Redesigning a two-helix minibinder against a bacterial four helix bundle protein

The target is a four helix bundle protein from bacteria, and the sequence shown may be one domain of it: MASFRELKVWQLGTELAIDVYGATRSFPNDERFGLISQMRRAAVSIPSNIAEGHGRNSTPEMIRFCGYALGSVAELETQITISQGLGFGNSNELTSVLEKCDTTSRMLHGLIRSNRGRDNHNSGSANE
The binder is a minibinder of 64 residues, and its starting sequence is: MEDEEEEDEEDRRIYNYMKRMADIFEYLAKKGSEDVKEDAEEDAEEMKRELKRWLERRKKRKKK

Predicted starting complex, target first:
Amino acid sequence: MASFRELKVWQLGTELAIDVYGATRSFPNDERFGLISQMRRAAVSIPSNIAEGHGRNSTPEMIRFCGYALGSVAELETQITISQGLGFGNSNELTSVLEKCDTTSRMLHGLIRSNRGRDNHNSGSANE
Amino acid sequence: MEDEEEEDEEDRRIYNYMKRMADIFEYLAKKGSEDVKEDAEEDAEEMKRELKRWLERRKKRKKK
Repeated sequence: MASFRELKVWQLGTELAIDVYGATRSFPNDERFGLISQMRRAAVSIPSNIAEGHGRNSTPEMIRFCGYALGSVAELETQITISQGLGFGNSNELTSVLEKCDTTSRMLHGLIRSNRGRDNHNSGSANE
Repeated sequence: MEDEEEEDEEDRRIYNYMKRMADIFEYLAKKGSEDVKEDAEEDAEEMKRELKRWLERRKKRKKK
């Protein structure tokens, strides 16, 4: 069984999480246990759910956990939007993170569609 | 009972989630720059403490 570490969407998710750590470093210290912590947890949950779905080695479970990962992407996007409205962080960095959120979401949707096709697609990371 | 089996499955999901989160935080600490490492390590340790507290609460629930 191929490791989840080889999945492109998992790799992108970890890169996204690292980007969130960088983007939130300049947030006000008052947010350390508020918005900073919440955003970092949302970001980390994305690759976490992808890894869990992959590890279940089950098409229905992979679809379910990709769904959870999509929920975390939406949460993170909302938190980034709130951060921008509050004037936190660097605007270009936050926009770049939002673009990566969009790419991650599209890959997750593609993976769900591929698994729902039930045509025994050979690669879990290959999708439309 | 049926209710206990559903609670046990939910408990396993929560445990797996928290454990996986801690593992990913640790992974980021190794892959991130020095600027990120300390924060990611702290987040990993906080998640481990939350898991420990959750396990203790679960143990008390099961003794009843």

The site is a helical surface on the target. Its greasy part includes target residues Trp10, Ala17, Ile18, Tyr21, Val44 and Pro47, with Thr14, Ser45 and Ser48 among them. Arginines surround it, notably target Arg25, Arg32, Arg40 and Arg41, while target Glu52 adds a negative charge near one end.

The binder meets this surface with two helices. On helix 1, binder Met21, Ile24, Phe25, Tyr27 and Leu28 cover the greasy part, and binder Arg20 forms a salt bridge with target Glu52. On helix 2, binder Asp35, Asp39, Glu42 and Glu50 pair with target Arg25, Arg40, Arg32 and Arg41 respectively. Binder Asp43 hydrogen-bonds to target Tyr21, which also touches binder Val36 and Ala40.

The structures and the outcomes below are all computed; none has been measured. Each variant is compared with the parent sequence, the best design so far, and replaces it only if it is predicted to bind better.

1. The first variant carries Met21Tyr and Ala40Val, both in the binder, and is predicted to bind far worse than the parent sequence. Met21 lies on helix 1 against target Arg41, Val44 and Ser45; Tyr21 keeps the last two, leaves Arg41 and reaches target Ser48. Val40, on helix 2, still touches target Tyr21, as Ala40 did. Nearby, binder Phe25 loses target Tyr21, and binder Tyr27 loses target Arg5. The bulkier side chains may disturb their neighbors, but the two mutations cannot be separated.

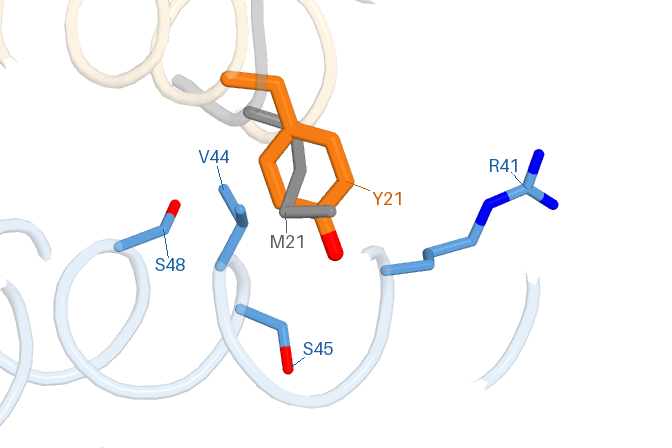
Met21Tyr in close-up, with the old side chain in gray, the new one in orange and target Arg41, Val44, Ser45 and Ser48 in blue. Here and below, any dashes link polar atoms that lie close in one sampled model; some don't hold up in repeat predictions, and the text doesn't count them.

2. Ala40Tyr and Glu42Trp, both on helix 2, make a variant that is predicted to bind far worse. In the parent sequence, the small Ala40 sits against target Tyr21, and Glu42 forms a salt bridge with target Arg32. With both replaced, the model no longer places the binder reliably, so no new contacts can be read. One likely factor is charge: Trp42 has none to offer Arg32. The large Tyr40 may contribute as well.

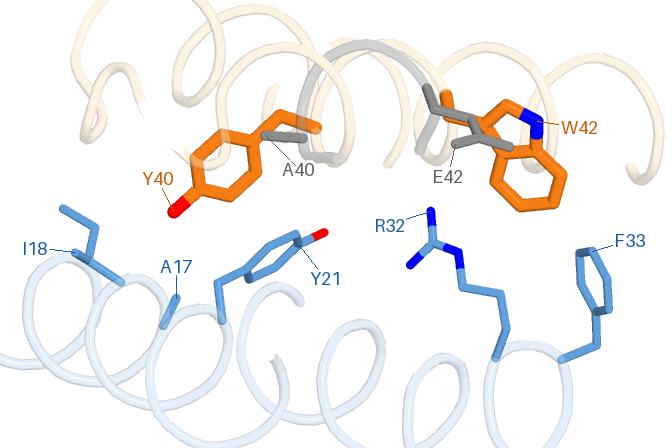
Ala40Tyr and Glu42Trp in close-up, with target Ala17, Ile18, Tyr21, Arg32 and Phe33.

3. With Leu28Ser on helix 1 and Asp43Asn on helix 2, the next variant is predicted to bind far worse than the parent sequence. Leu28 lies in the greasy center, touching target Thr14, Ala17, Ile18 and Tyr21, while Asp43 hydrogen-bonds to target Tyr21. The variant has no reliable placement on the target. A small, polar Ser28 probably fills that center poorly, though Asp43Asn, which removes a negative charge, could share the blame.

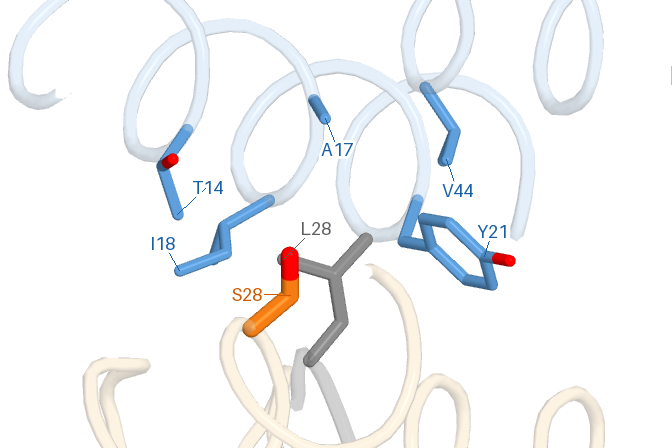
Leu28Ser in close-up, with target Thr14, Ala17, Ile18, Tyr21 and Val44.

4. Glu46Trp and Met47Tyr sit side by side on helix 2, and the variant that carries them is predicted to bind far worse. Both original residues make only slight contact with target Arg41, at the edge of the interface. The model finds no dependable position for the variant. Such minor contacts do not explain so large a loss, and which mutation matters more stays open.

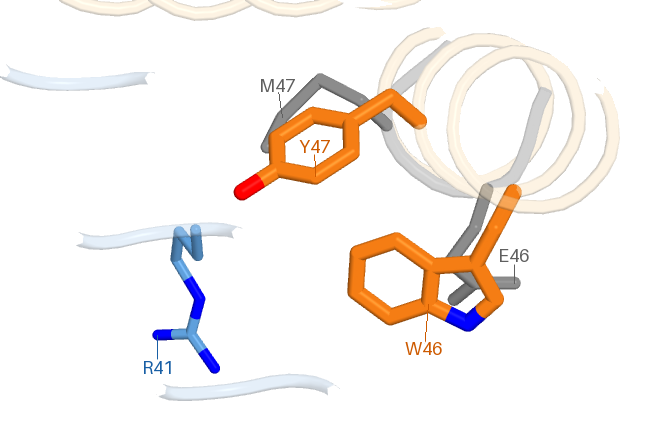
Glu46Trp and Met47Tyr in close-up, with target Arg41.

5. Ile24Phe and Leu28Met both fall in the greasy stretch of helix 1, and together they are predicted to bind far worse than the parent sequence. Ile24 touches target Trp10, Val44 and Ser48; Phe24 gives up Trp10 and gains target Pro47. Met28 keeps target Ala17, Ile18 and Tyr21 but loses Thr14. Binder Arg20 also drops target Ser48 and Ala51, and binder Tyr27 drops target Arg5. Both new side chains are greasy, so polarity is not the problem; the larger Phe24 may fit less well.

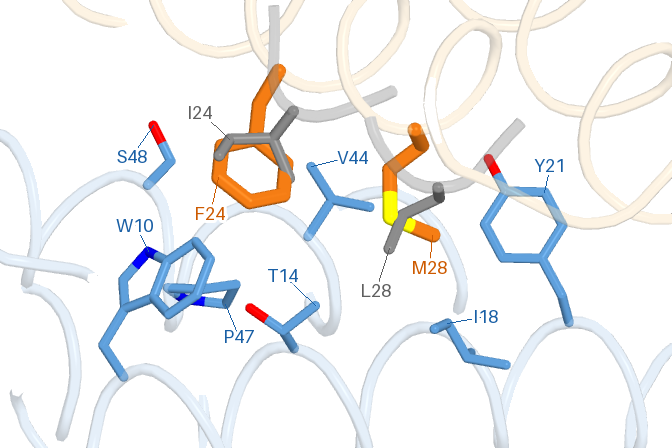
Ile24Phe and Leu28Met in close-up, with target Trp10, Thr14, Ile18, Tyr21, Val44, Pro47 and Ser48.

6. Asn16Met on helix 1 and Glu46Pro on helix 2 give a variant that is predicted to bind far worse. Asn16 lies close to target Glu52 and Arg56 with only light contact, and Glu46 has a similarly light contact with target Arg41. Afterward the binder has no trustworthy placement. The likelier culprit is Pro46, since proline tends to break a helix, but the effect of Asn16Met is not isolated.

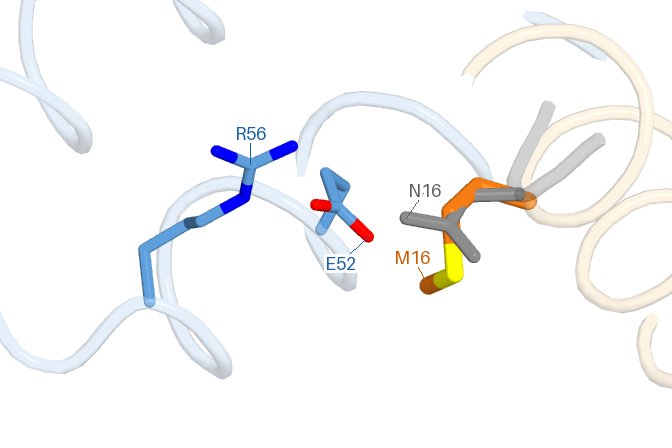
Asn16Met in close-up, with target Glu52 and Arg56.

7. Phe25Leu on helix 1 comes with Glu42Asp on helix 2, and this variant is predicted to bind worse, a clear loss but a smaller one than those above. Leu25 still touches target Tyr21 and Val44 but no longer target Arg41. Asp42 has no steady contact, so the salt bridge with target Arg32 is gone. Binder Met21 also leaves Arg41, and binder Ala40 leaves Tyr21. The shorter Asp42 may simply fall short of Arg32, and the lost aromatic ring at position 25 may matter too.

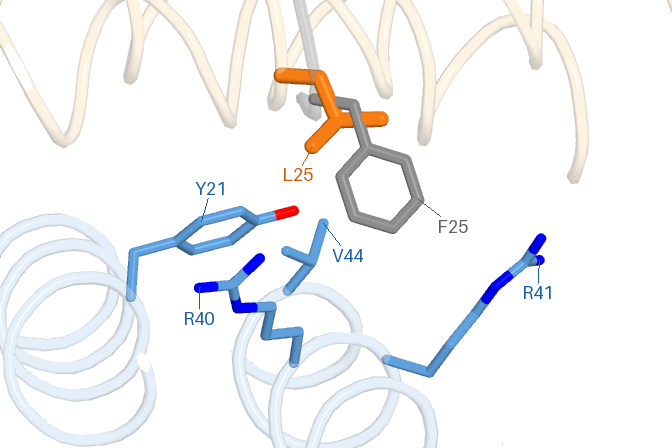
Phe25Leu in close-up, with target Tyr21, Arg40, Arg41 and Val44.

8. Tyr17His and Arg20Lys, both on helix 1, leave predicted binding about the same, so the parent sequence stays. His17 has the same light contact with target Ser45 as Tyr17, plus one with target Asn49. Lys20 keeps target Ser48 but loses Ala51 and the salt bridge with target Glu52. Lys20 is still positively charged near an acidic residue, which may be why the change costs so little.

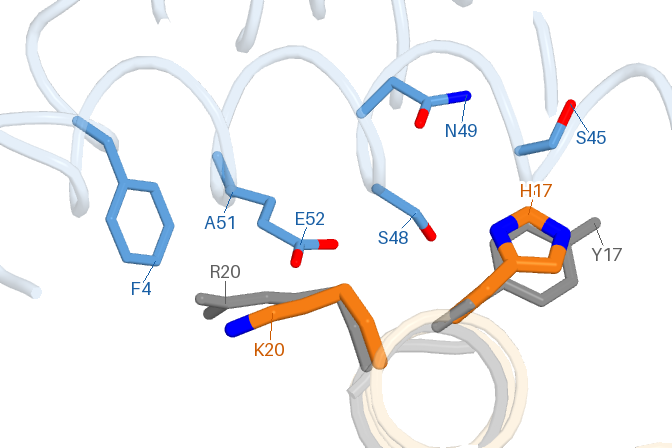
Tyr17His and Arg20Lys in close-up, with target Phe4, Ser45, Ser48, Asn49, Ala51 and Glu52.

9. A variant with Tyr27Gln on helix 1 and Asp35Glu on helix 2 is predicted to bind far worse than the parent sequence. Tyr27 rests against target Arg5, Trp10 and Thr14, whereas Gln27 has only a faint contact with Arg5. Glu35 stays beside target Arg25 and its backbone hydrogen-bonds there, but the side chain's salt bridge is lost. The polar Gln27 has no ring to set against Trp10, a probable cause, although Asp35Glu may add to the loss.

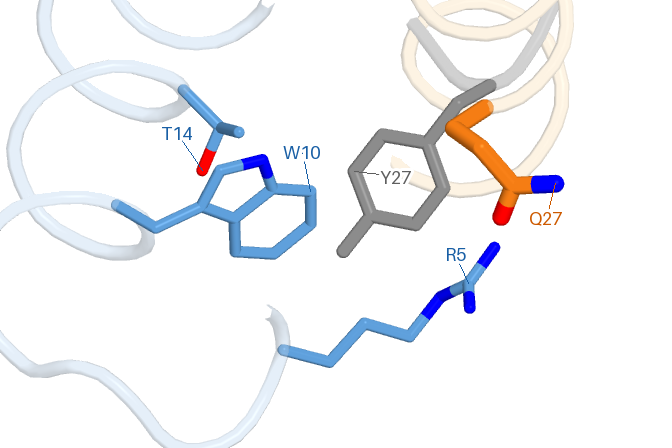
Tyr27Gln in close-up, with target Arg5, Trp10 and Thr14.

10. Phe25Tyr and Leu28Val, both on helix 1, give a variant that is predicted to bind better, and it becomes the new parent sequence. Tyr25 keeps target Tyr21 and Val44 but not Arg41; Val28 keeps target Ile18 and Tyr21 but not Thr14 or Ala17. Farther along, binder Glu9 gains a salt bridge with target Arg56, and binder Asn16 now touches target Glu52. Less favorably, binder Arg13 comes near Arg56, which has the same charge. Position 25 stays aromatic and position 28 greasy, which may be why the surface accepts both, but the contacts do not show why binding should improve.

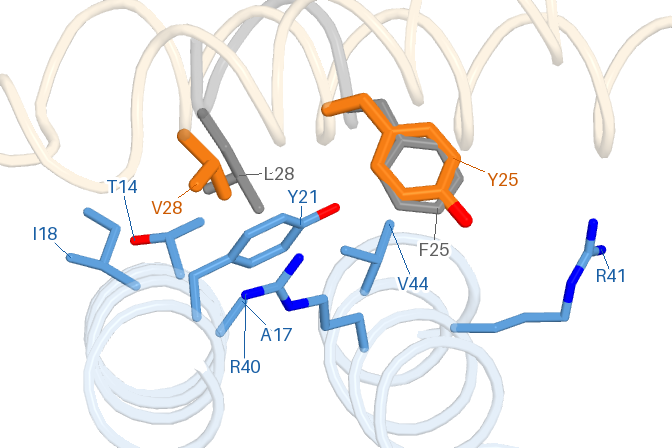
Phe25Tyr and Leu28Val in close-up, with target Thr14, Ala17, Ile18, Tyr21, Arg40, Arg41 and Val44.

11. Against this new parent, Glu9Gln and Tyr17Phe, both on helix 1, are predicted to make no real difference, and the parent sequence is kept. Gln9 has no charge and loses the salt bridge with target Arg56. Phe17 makes light contact with target Ser45, as Tyr17 did, and with target Asn49. The Glu9 salt bridge therefore seems to add little by itself, unless Tyr17Phe hides a small cost.

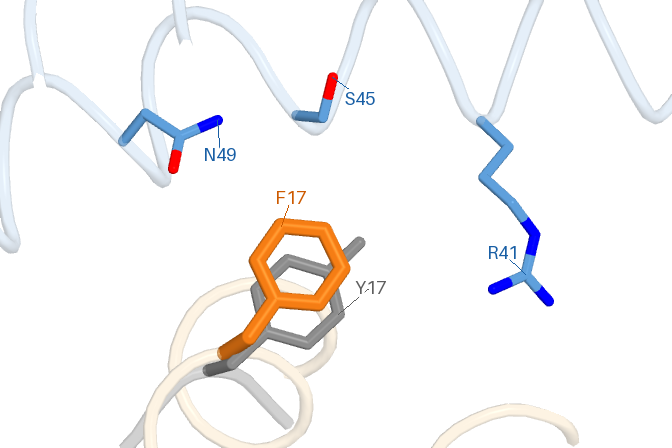
Tyr17Phe in close-up, with target Arg41, Ser45 and Asn49.

12. Met21Tyr appears again, now with Glu50Arg on helix 2, and the variant is predicted to bind far worse. Tyr21 touches the same target residues as Met21 does in this parent: Val44, Ser45 and Ser48. Glu50, which lies close to target Arg41, gives way to an Arg50 with no steady contact. Binder Glu9 loses its salt bridge with target Arg56, and binder Asn16 leaves target Glu52. Arg50 probably suffers from bringing positive charge toward Arg41, but Met21Tyr is also under suspicion, having now been part of two large losses.

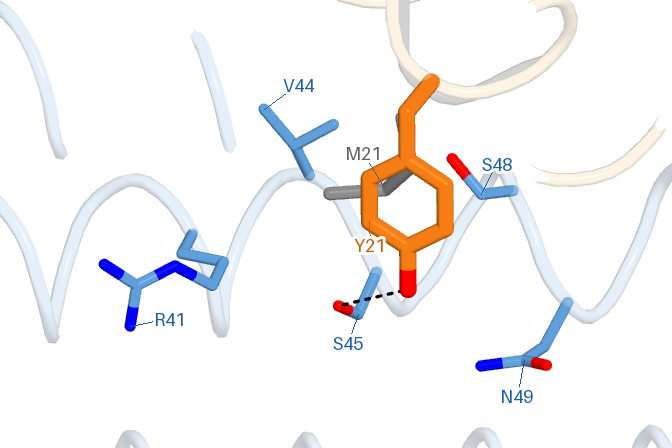
Met21Tyr in close-up, with target Arg41, Val44, Ser45, Ser48 and Asn49.

13. Asp43Glu and Met47Leu, both on helix 2, are predicted to bind far worse than the parent sequence. Asp43 touches target Tyr21 and hydrogen-bonds to it, while Met47 has only a slight contact with target Arg41. The model cannot settle the variant on the surface. Glu43 keeps the negative charge but is longer, so length may matter at this position; Met47Leu cannot be excluded as a cause.

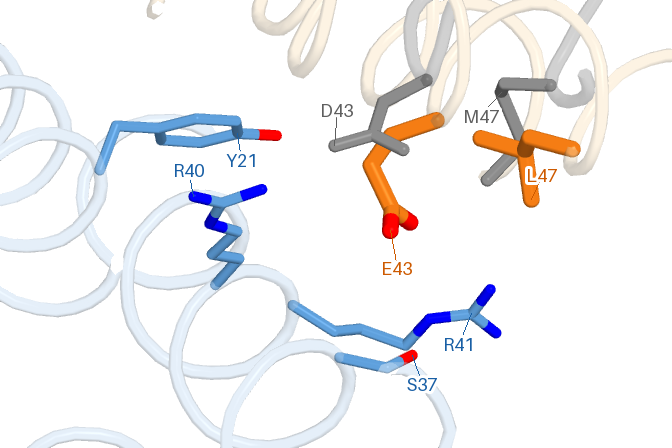
Asp43Glu and Met47Leu in close-up, with target Tyr21, Ser37, Arg40 and Arg41.

14. Tyr27Val on helix 1, joined by Ala40Met on helix 2, produces a variant that is predicted to bind far worse. Tyr27 sits firmly against target Trp10 and Thr14, but Val27 makes only weak contact with Trp10 and Arg5. Met40 still touches target Tyr21, as Ala40 did. Binder Tyr25 gains a hydrogen bond to Tyr21 and binder Val28 gains Thr14, yet binder Glu9 loses its salt bridge with target Arg56. The smaller, non-aromatic Val27 probably covers Trp10 too thinly, with Ala40Met as a possible second cause.

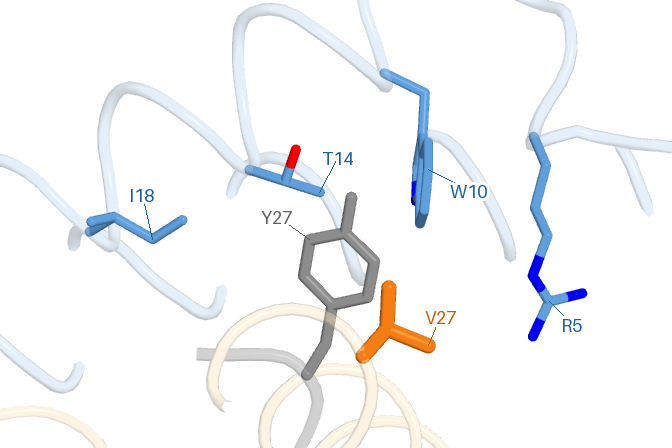
Tyr27Val in close-up, with target Arg5, Trp10, Thr14 and Ile18.

15. Tyr17Phe returns beside Arg20Pro, both on helix 1, and this variant is predicted to bind far worse than the parent sequence. Arg20 touches target Ser48, Ala51 and Glu52 and forms a salt bridge with Glu52; Pro20 is left with faint contacts to Ser48 and Glu52. Phe17 has no steady contact here, and binder Glu9 again loses target Arg56. Because Tyr17Phe did no visible harm alongside Glu9Gln, Arg20Pro is the stronger suspect: it removes a charge and puts a proline into a helix.

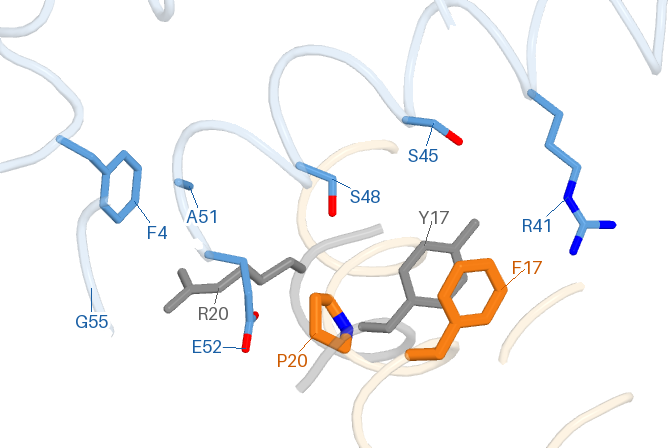
Tyr17Phe and Arg20Pro in close-up, with target Phe4, Arg41, Ser45, Ser48, Ala51, Glu52 and Gly55.

16. Glu9Tyr and Val28Gly, both on helix 1, are predicted to bind far worse. Glu9 forms a salt bridge with target Arg56, and Val28 lies against target Ile18 and Tyr21. The variant has no well-defined position in the model. Gly28 has no side chain to cover the greasy surface, which likely hurts, though a bulky Tyr9 may do so too.

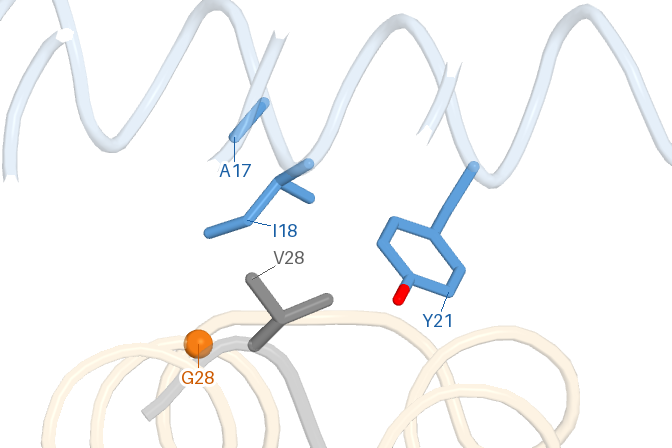
Val28Gly in close-up, with target Ala17, Ile18 and Tyr21.

17. The variant with Val28Lys on helix 1 and Glu50Asp on helix 2 is predicted to bind far worse than the parent sequence. It exchanges Val28, which touches target Ile18 and Tyr21, for a long charged residue, and shortens the acidic residue near target Arg41. Neither new side chain can be placed with confidence. A charge at position 28 is a poor match for a greasy patch and is the more probable cause, but Glu50Asp is not cleared.

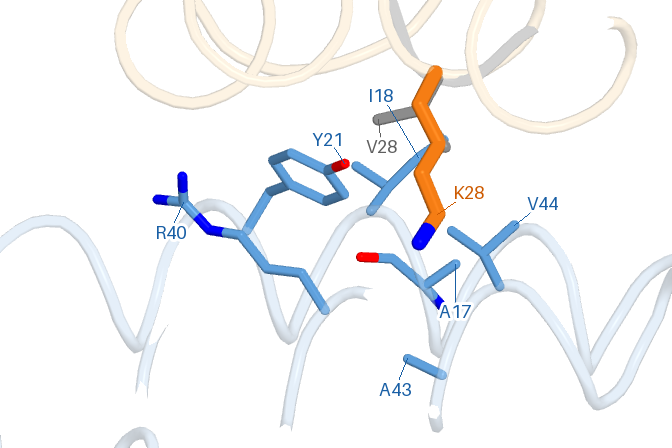
Val28Lys in close-up, the variant laid onto the earlier design's pose, with target Ala17, Ile18, Tyr21, Arg40, Ala43 and Val44.

18. Glu42Asp and Asp43Thr, neighbors on helix 2, give a variant that is predicted to bind far worse. Glu42 forms a salt bridge with target Arg32, and Asp43 touches target Tyr21 and hydrogen-bonds to it. No reliable arrangement of the variant emerges. Thr43 removes a negative charge from a surface rich in arginine, a reasonable explanation, while the shorter Asp42 may weaken the pairing with Arg32.

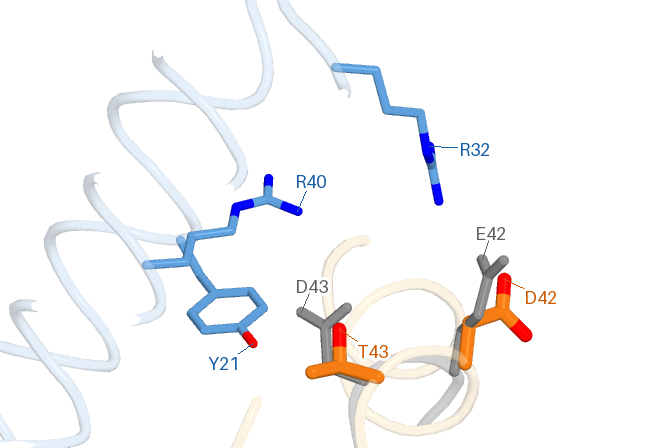
Glu42Asp and Asp43Thr in close-up, with target Tyr21, Arg32 and Arg40.

19. Ile24Val on helix 1 and Val36Ile on helix 2 are predicted to bind better than the parent sequence, and the variant takes its place. Val24 keeps target Val44 and Pro47, loses Trp10 and gains Ser48. Ile36 touches target Tyr21 and Arg25, just as Val36 did. Both positions stay greasy with only a small change in size, which suits this surface, but the contacts hardly change and do not account for the gain.

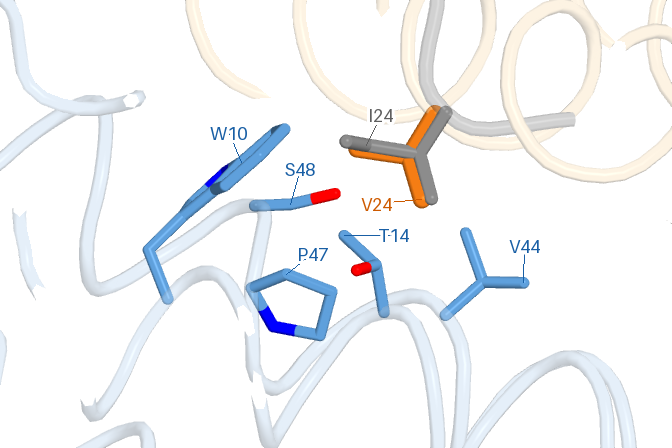
Ile24Val in close-up, with target Trp10, Thr14, Val44, Pro47 and Ser48.

This last variant is the best design overall. It carries Ile24Val, Phe25Tyr, Leu28Val and Val36Ile, and is predicted to bind far better than the starting sequence, with a confidently modeled interface. Its sequence is: MEDEEEEDEEDRRIYNYMKRMADVYEYVAKKGSEDIKEDAEEDAEEMKRELKRWLERRKKRKKK

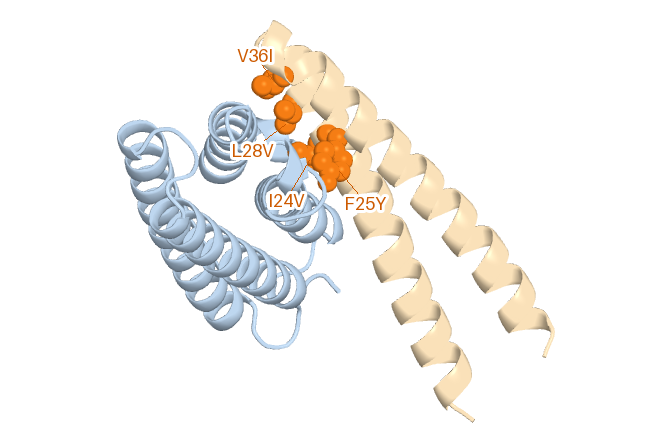
The whole final complex, with the target in pale blue, the binder in pale orange and the side chains that differ from the start as orange spheres.

What the predictions favor is a greasy ridge on helix 1 flanked by acidic residues on helix 2. At binder positions 24 and 28, modest greasy side chains do best: Val is in the final design at both, while Ser, Gly and Lys at 28 all accompany large losses. Position 25 favors an aromatic residue, with Tyr in the better design and Leu in a weaker one. Tyr27 is worth keeping against target Trp10 and Thr14, since both Gln and Val come with large losses. Met21 is best left alone, as Tyr fails there with two different partners.

On helix 2, position 36 accepts Ile beside target Tyr21 and Arg25. Position 40 favors the small Ala; Val, Tyr and Met all appear in much weaker variants. The target's arginines call for acidic partners: Asp35 for Arg25, Asp39 for Arg40, Glu42 for Arg32 and Glu50 for Arg41. Asp39 was never changed, so its value is inferred from its contacts alone. Asp43 looks particularly sensitive, because Asn, Glu and Thr all coincide with large losses.

At the edge there is more freedom. Position 20 seems to need a positive charge near target Glu52, and Lys serves about as well as Arg. Positions 9 and 17 tolerate some changes. The things to avoid are proline within either helix, polar or charged residues in the greasy center, and positive charge facing the arginines. Most of these mutations came in pairs, so the lessons about single positions remain likely rather than settled.